# Nanobody variants against a SiaC family protein

The target is a SiaC family regulatory phosphoprotein domain-containing protein from Flavobacteriales.

Target sequence: MDNNLSNNLLIKEGKNTPKVVGNTNLSELIFKGNSYPENVLQFYTPIFNWIEELKNEKNEITVDCQFYYIASSSVIAFLKLLQKVESTFEKENIKFIWKYEEGDDDIKKIGQDYSTILNTPIEIIEVEES

Starting nanobody, numbered sequentially along the chain: DVQLQASGGGSVQAGGSLRLSCVASQNLGTDVVMGWYRQVPGSQRERVALIFFDLTFYAGSVEGRFTISRDNAKNSIYLQMNNLKPEDSAVYYCRARYGDVYWGQGTQVTVSS

Folding the sequences together gives this model.
Amino acid sequence: MDNNLSNNLLIKEGKNTPKVVGNTNLSELIFKGNSYPENVLQFYTPIFNWIEELKNEKNEITVDCQFYYIASSSVIAFLKLLQKVESTFEKENIKFIWKYEEGDDDIKKIGQDYSTILNTPIEIIEVEES
Amino acid sequence: DVQLQASGGGSVQAGGSLRLSCVASQNLGTDVVMGWYRQVPGSQRERVALIFFDLTFYAGSVEGRFTISRDNAKNSIYLQMNNLKPEDSAVYYCRARYGDVYWGQGTQVTVSS
Repeated sequence: MDNNLSNNLLIKEGKNTPKVVGNTNLSELIFKGNSYPENVLQFYTPIFNWIEELKNEKNEITVDCQFYYIASSSVIAFLKLLQKVESTFEKENIKFIWKYEEGDDDIKKIGQDYSTILNTPIEIIEVEES
Repeated sequence: DVQLQASGGGSVQAGGSLRLSCVASQNLGTDVVMGWYRQVPGSQRERVALIFFDLTFYAGSVEGRFTISRDNAKNSIYLQMNNLKPEDSAVYYCRARYGDVYWGQGTQVTVSS
């Protein structure tokens, strides 16, 4: 039995879902890809659970996001996930990064909307197309 | 450009109620963050209440007393302000982000003790 083993989160990119990596040792949660799952609650629940468990080991978190497409149900679920981070960690120990590709005004707008609603600053970064 | 028309301010005794209205010049949809901010002289505008889809968000000082709502058919949002306190006295502004940020003209709320 290993009482010191850190539990990482790895969700491989699916057809309708992003790659999600939760690195417990680095206190990082990274999203990349598209999000329009048929069951938004089922997809996001393990990630919420990982955030709660991270607090048992760390007092800080970085959330780094690059979505290329995100459906309205995921926009709402992801906002609630960021609010869960705000309620779990102290504001000064949270870093939110929202990346959008040059010219993708729709993704940029969502980051700006989150920044309006949330209490933690979001670093909104334009990145070059790959 | 979007124009926002705010109304419903006035003077009221502490413990009273007021309802603010803000009408947009066009249909903005539910995916637009709209809301109310307030400002006292010499201070920055502070967020009071926001609405985004069916979600609502409140400043801690007004939670439980104020209710924001939206009527998309009328291109309108409302702020129901109950149990008003003298510290709620301010100029109230509605705001929408629709590409750019748009502000309504202010409406004065004055609460006397």

All structures and effects on binding described here are computed predictions, not measurements.

## CDR3, CDR1 and CDR2 position 55

The first variant changes the binder's arginine 95 to threonine and arginine 97 to histidine, both in CDR3. Arg95 only grazes target Thr116, while Arg97 rests against target Gln112. The pair is expected to hurt binding relative to the start, which remains the working design. The variant has no reliably predicted position on the target. Shorter side chains may fail to reach the target helix, but the effects of the two replacements cannot be separated.

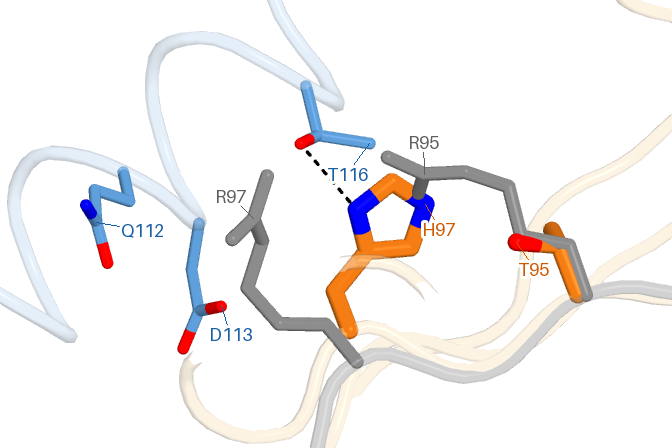
Arginine 95 to threonine and arginine 97 to histidine, with old side chains in gray, new ones in orange and target Gln112, Asp113 and Thr116 in blue. In every panel, a dashed line is a polar contact in that particular model; the text follows the consensus of the predictions, so the two can differ.

Next, valine 33 to isoleucine in CDR1 is paired with leucine 55 to glycine in CDR2. Val33 sits against target Asp113 and Ile117, and Leu55 brushes target Ile76, Leu79 and Lys80. This combination is expected to hurt greatly, and the modelled complex becomes uncertain. Isoleucine could crowd a close fit, or glycine could make CDR2 too flexible.

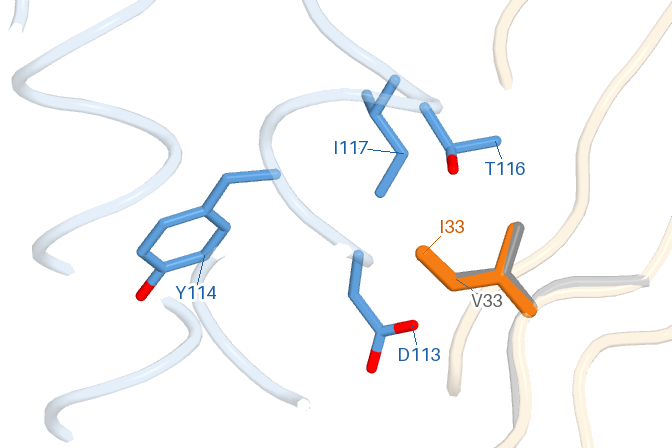
Valine 33 to isoleucine, overlaid on the earlier design's pose beside target Asp113, Tyr114, Thr116 and Ile117.

Aspartate 31 to proline alters a CDR1 residue that has a backbone hydrogen bond with target Lys109. The replacement is expected to make little difference and is not kept. Pro31 loses that bond and only skims target Asp113, while binder Phe52 gains contact with Asp113. The gain may offset the loss, or the bond may contribute little.

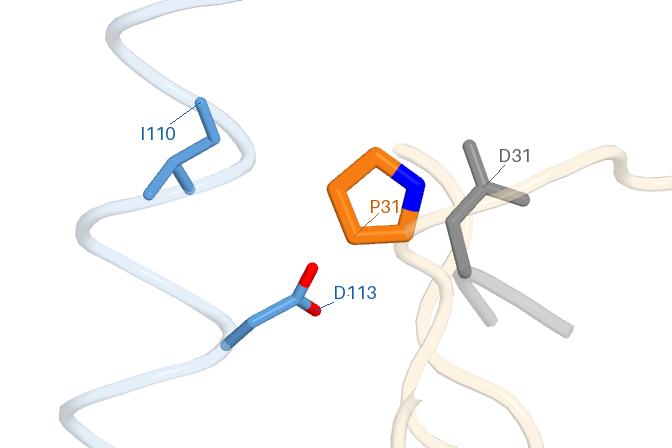
Aspartate 31 to proline, with target Ile110 and Asp113.

Another variant combines aspartate 31 to tryptophan with arginine 97 to alanine, changing the binder residues that meet target Lys109 and Gln112, respectively. Together they are expected to hurt severely. The prediction is too uncertain to assign new contacts. A bulky indole may fit poorly in CDR1, and alanine offers little to the polar surface facing CDR3, but neither is tested alone.

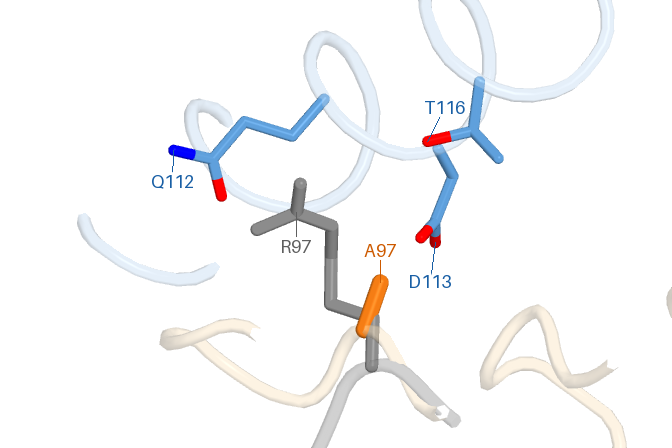
Arginine 97 to alanine, with target Gln112, Asp113 and Thr116.

## CDR2 and the surface around target Leu79 and Ile117

Phenylalanine 52 to tyrosine adds a hydroxyl to a CDR2 ring that lies against target Val75, Leu79 and Ile117. It is expected to help greatly, and this variant becomes the working design. Tyr52 keeps those hydrophobic contacts, extends to target Asp113 and Tyr114, and forms a hydrogen bond with Asp113. The likely advantage is that one side chain serves a mixed surface, with the ring covering the nonpolar residues and the hydroxyl giving the nearby aspartate a partner.

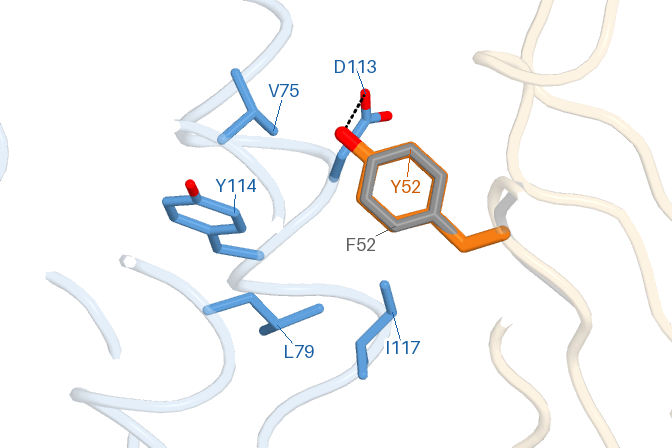
Phenylalanine 52 to tyrosine, among target Val75, Leu79, Asp113, Tyr114 and Ile117.

Farther along CDR2, phenylalanine 57 to glutamate puts a charged side chain where a ring touches target Leu79 and Ile117. The change is expected to hurt substantially. Glu57 hydrogen-bonds to target Gln83 but gives up the ring's contacts. Elsewhere in the binder, Tyr52 gains target Ile76, Leu55 settles against target Leu79, and Leu50 loses target Thr116. The new interactions apparently cannot compensate for uncovering part of the hydrophobic patch, so Phe57 stays.

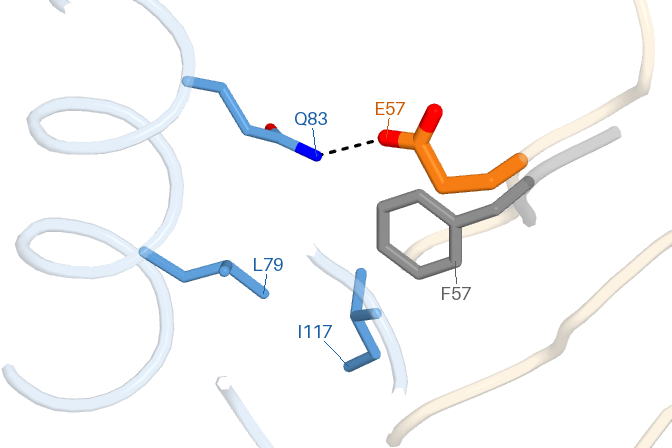
Phenylalanine 57 to glutamate, with target Leu79, Gln83 and Ile117.

## Binder positions 97, 98 and 34

Arginine 97 to glutamine places a shorter, neutral side chain at the CDR3 position that leans on target Gln112. This replacement is expected to help, and it joins Tyr52 in the working design. Gln97 forms hydrogen bonds with the backbone of target Gln112 and with target Thr116. Its amide can both donate and accept, and its length probably sets that group where the helix offers partners.

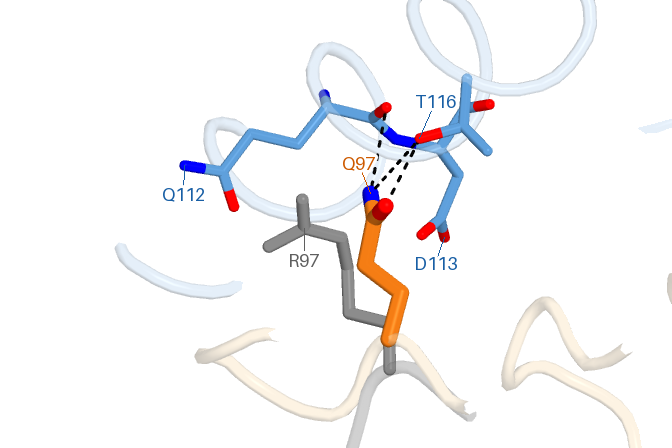
Arginine 97 to glutamine, with target Gln112, Asp113 and Thr116.

Methionine 34 to arginine in CDR1 comes together with tyrosine 98 to glutamate in CDR3. Neither original residue has a consistent contact with the target. The pair is expected to help, and both replacements are carried forward. Arg34 and Glu98 also lack consistent target contacts, so direct interactions do not explain the gain. An effect on loop shape or charge distribution is possible, and either replacement, or both, could be responsible.

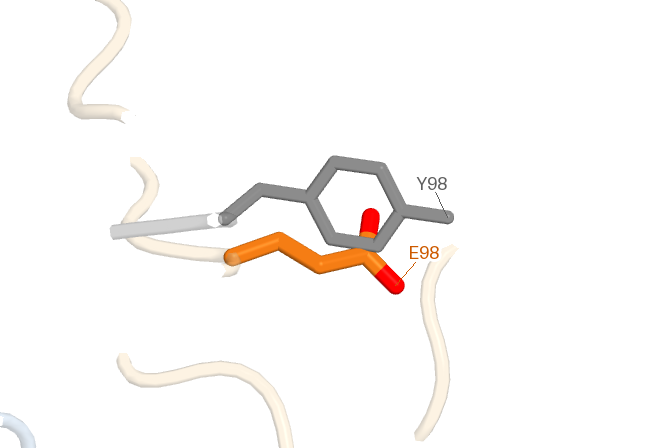
Tyrosine 98 to glutamate, with no target residue near enough to be drawn.

## The CDR2 rings and their neighbours

Tyrosine 52 to valine and glutamine 97 to leucine make both binder positions aliphatic. In the working design, Tyr52 touches target Val75, Leu79, Asp113 and Ile117 and hydrogen-bonds to Asp113, while Gln97 bonds to target Gln112 and Thr116. The variant is expected to hurt badly, and no dependable binding arrangement emerges. Neither new side chain can form hydrogen bonds, and valine covers much less surface than a ring. Either shortcoming could contribute.

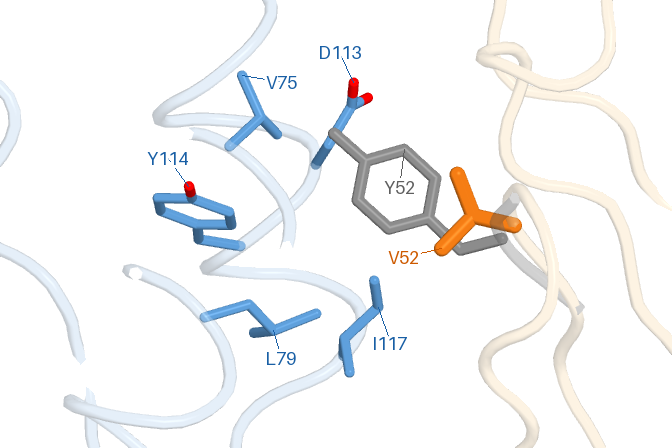
Tyrosine 52 to valine, superimposed on the earlier design's pose with target Val75, Leu79, Asp113, Tyr114 and Ile117.

Tyrosine 52 to phenylalanine restores the binder's original residue, removing just the hydroxyl from the side chain bonded to target Asp113. This reversal is expected to hurt greatly. Phe52 still meets target Val75, Leu79, Asp113 and Ile117, but the hydrogen bond is gone. Because the ring keeps the same neighbours, the comparison points to that bond as the main source of tyrosine's predicted advantage.

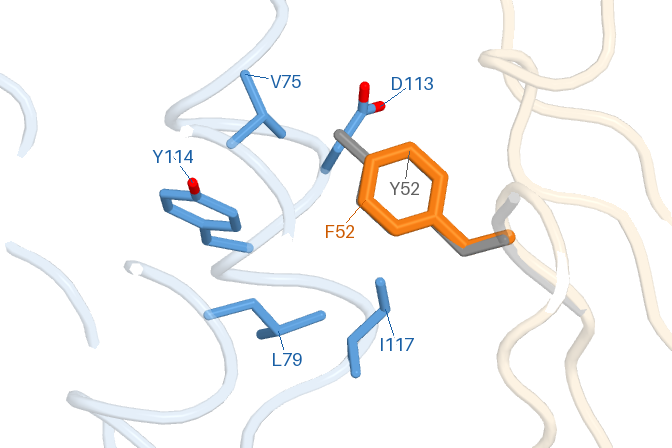
Tyrosine 52 to phenylalanine, with target Val75, Leu79, Asp113, Tyr114 and Ile117.

Leucine 50 to phenylalanine and phenylalanine 57 to tyrosine enlarge two CDR2 side chains. Leu50 lies against target Thr116 and Ile117, and Phe57 against target Leu79 and Ile117. Made together, the changes are expected to hurt considerably. Phe50 keeps Thr116 but loses Ile117, while Tyr57 keeps Ile117 and trades Leu79 for target Gln83. Each gives up a hydrophobic partner, which suggests that the larger residues fit this patch less well, although their separate costs are unknown.

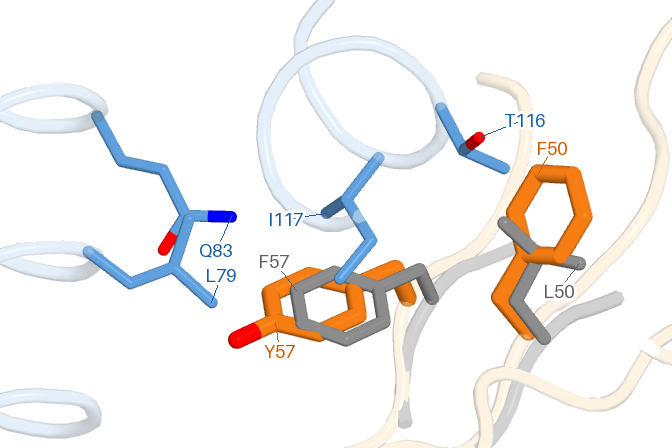
Leucine 50 to phenylalanine and phenylalanine 57 to tyrosine, with target Leu79, Gln83, Thr116 and Ile117.

Tyrosine 52 to tryptophan brings a larger ring system to the binder position spanning the target's hydrophobic patch and Asp113. It is expected to hurt, though less than phenylalanine does. Trp52 retains tyrosine's neighbours and adds target Tyr114, but makes no hydrogen bond to Asp113. Binder Val33 also loses touch with target Ile117. The extra aromatic surface may repay only part of the cost of the missing bond.

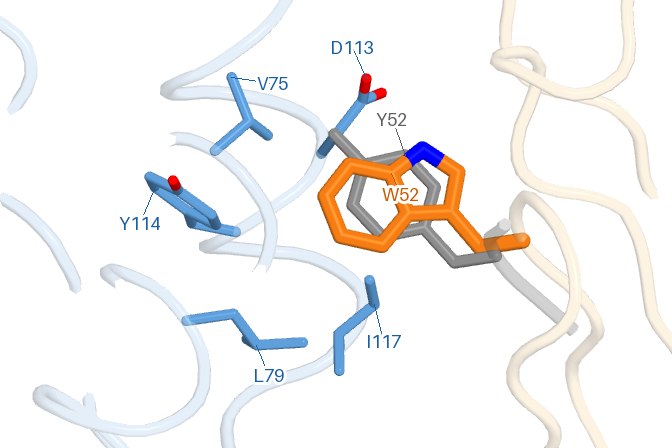
Tyrosine 52 to tryptophan, with target Val75, Leu79, Asp113, Tyr114 and Ile117.

At the adjacent CDR2 position, phenylalanine 53 to proline replaces a ring that now covers target Ser72, Val75 and Ile76. This is expected to hurt severely, and the nanobody can no longer be placed with confidence. Proline both removes the aromatic surface and restricts the backbone, so lost contact and a distorted loop are each plausible causes.

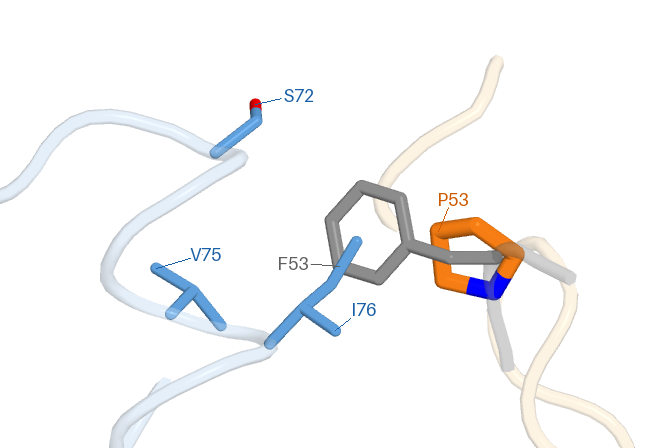
Phenylalanine 53 to proline, overlaid on the earlier design's pose beside target Ser72, Val75 and Ile76.

Phenylalanine 53 to alanine trims the same binder ring, which faces target Ser72, Val75 and Ile76, to a methyl group. It too is expected to hurt severely, leaving the complex poorly defined. Alanine lacks proline's backbone restriction, so the simplest explanation for both results is that this stretch of target helix needs a large nonpolar partner.

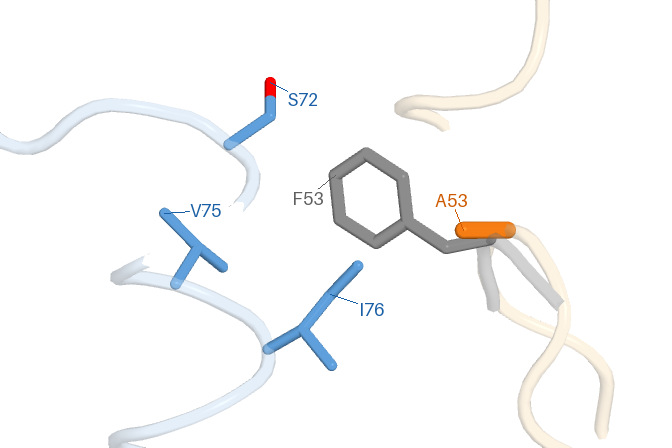
Phenylalanine 53 to alanine, overlaid on the earlier design's pose beside target Ser72, Val75 and Ile76.

## Side chains facing target Asp113 and Thr116

Tyrosine 52 to glycine is combined with glutamine 97 to asparagine. Binder Tyr52 covers the hydrophobic patch and bonds to target Asp113, while binder Gln97 bonds to target Gln112 and Thr116. The combination is expected to hurt greatly and yields no trustworthy picture of the interface. Losing the whole ring may be enough to explain this. Asparagine's shorter reach could add to it, but this variant cannot show that.

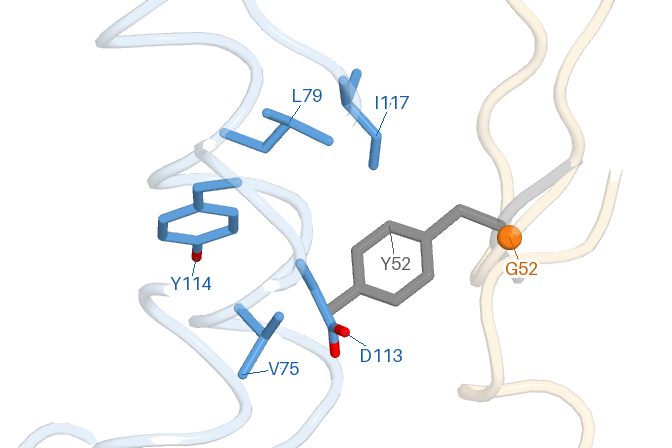
Tyrosine 52 to glycine, superimposed on the earlier design's pose with target Val75, Leu79, Asp113, Tyr114 and Ile117.

Arginine 95 to phenylalanine changes a CDR3 residue that has only glancing contact with target Thr116. The replacement is expected to hurt substantially, and the binding orientation becomes uncertain. So slight a contact does not explain the size of the loss. Arg95 may support the loop's shape or supply a useful charge, which would also fit the earlier variant containing Thr95.

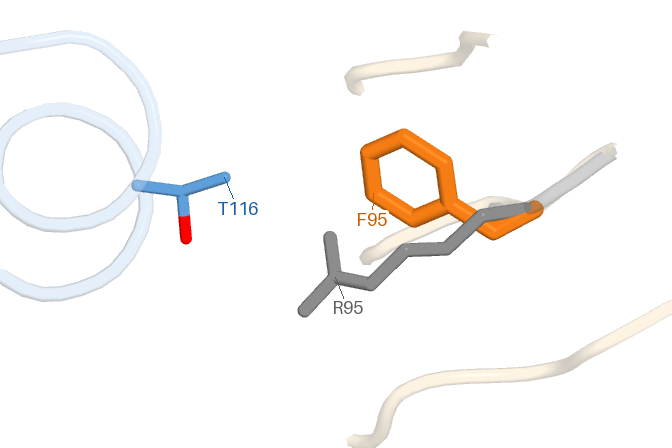
Arginine 95 to phenylalanine, overlaid on the earlier design's pose near target Thr116.

Tyrosine 52 to serine keeps a hydroxyl on the binder but removes the ring lying against target Val75, Leu79, Asp113 and Ile117. Serine is expected to hurt badly, and its contacts cannot be assigned reliably. It is probably too short either to cover the patch or to hold its hydroxyl where tyrosine does.

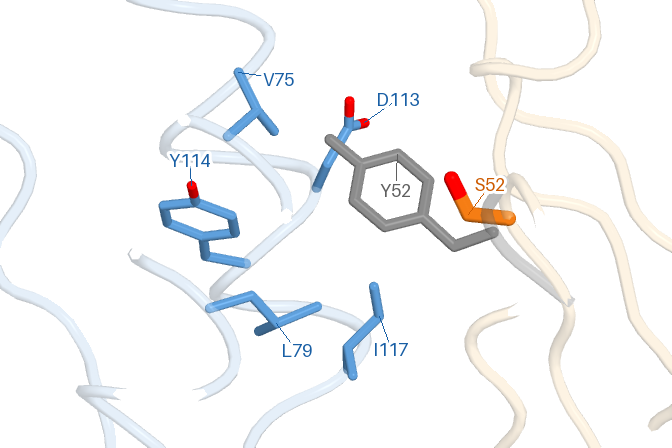
Tyrosine 52 to serine, set on the earlier design's pose with target Val75, Leu79, Asp113, Tyr114 and Ile117.

Tyrosine 52 to histidine offers a smaller ring, also capable of hydrogen bonding, where the binder meets the target's hydrophobic patch and Asp113. This change is expected to hurt greatly, with no well-defined complex predicted. Histidine is more polar and has less reach, so it likely reproduces neither tyrosine's hydrophobic fit nor its bond geometry.

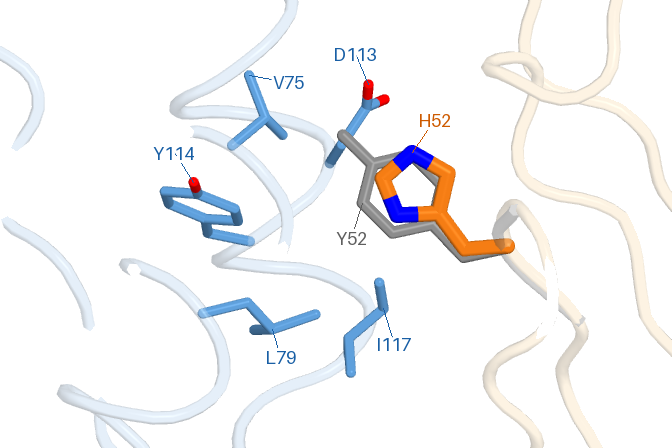
Tyrosine 52 to histidine, set on the earlier design's pose with target Val75, Leu79, Asp113, Tyr114 and Ile117.

## The whole interface

The best design overall carries phenylalanine 52 to tyrosine, arginine 97 to glutamine, methionine 34 to arginine and tyrosine 98 to glutamate. Together these are expected to help binding greatly relative to the start, and the interface is predicted with confidence.

Final nanobody: DVQLQASGGGSVQAGGSLRLSCVASQNLGTDVVRGWYRQVPGSQRERVALIYFDLTFYAGSVEGRFTISRDNAKNSIYLQMNNLKPEDSAVYYCRAQEGDVYWGQGTQVTVSS

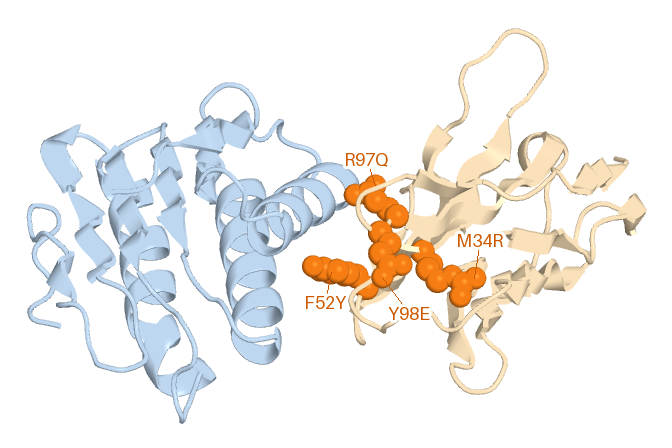
The whole final complex, with the target in pale blue, the binder in pale orange and side chains that differ from the start as orange spheres.

The predictions favor a binder that covers target Val75, Ile76, Leu79 and Ile117 with hydrophobic CDR2 side chains and places hydrogen bonds beside that patch. The clearest preference is for tyrosine at binder position 52, the only residue tried there that is seen both to cover the patch and to bond to target Asp113. Phenylalanine is favored over the alternatives tried at binder positions 53 and 57. At position 97, glutamine supplies a neutral amide that reaches the target's Gln112 backbone and Thr116.

Around this core, binder Val33 and Leu50 add aliphatic contact with target Ile117, though each is varied only alongside another replacement. Framework Arg47, never varied, hydrogen-bonds to target Asn119 and the backbone of target Thr116 and Ile117. Binder Asp31 has a backbone hydrogen bond and a salt bridge with target Lys109 in the final model, yet proline there is about neutral in the starting design. The predictions also favor keeping the binder's Arg95 and its Arg34 and Glu98 pair, despite little or no direct contact.

They argue against shrinking the binder's rings at 52 or 53, dropping the Tyr52 hydroxyl, trading the ring at 57 for a carboxylate, or enlarging 50 and 57 together. On this surface, a new hydrogen bond is expected to help when the hydrophobic cover stays in place.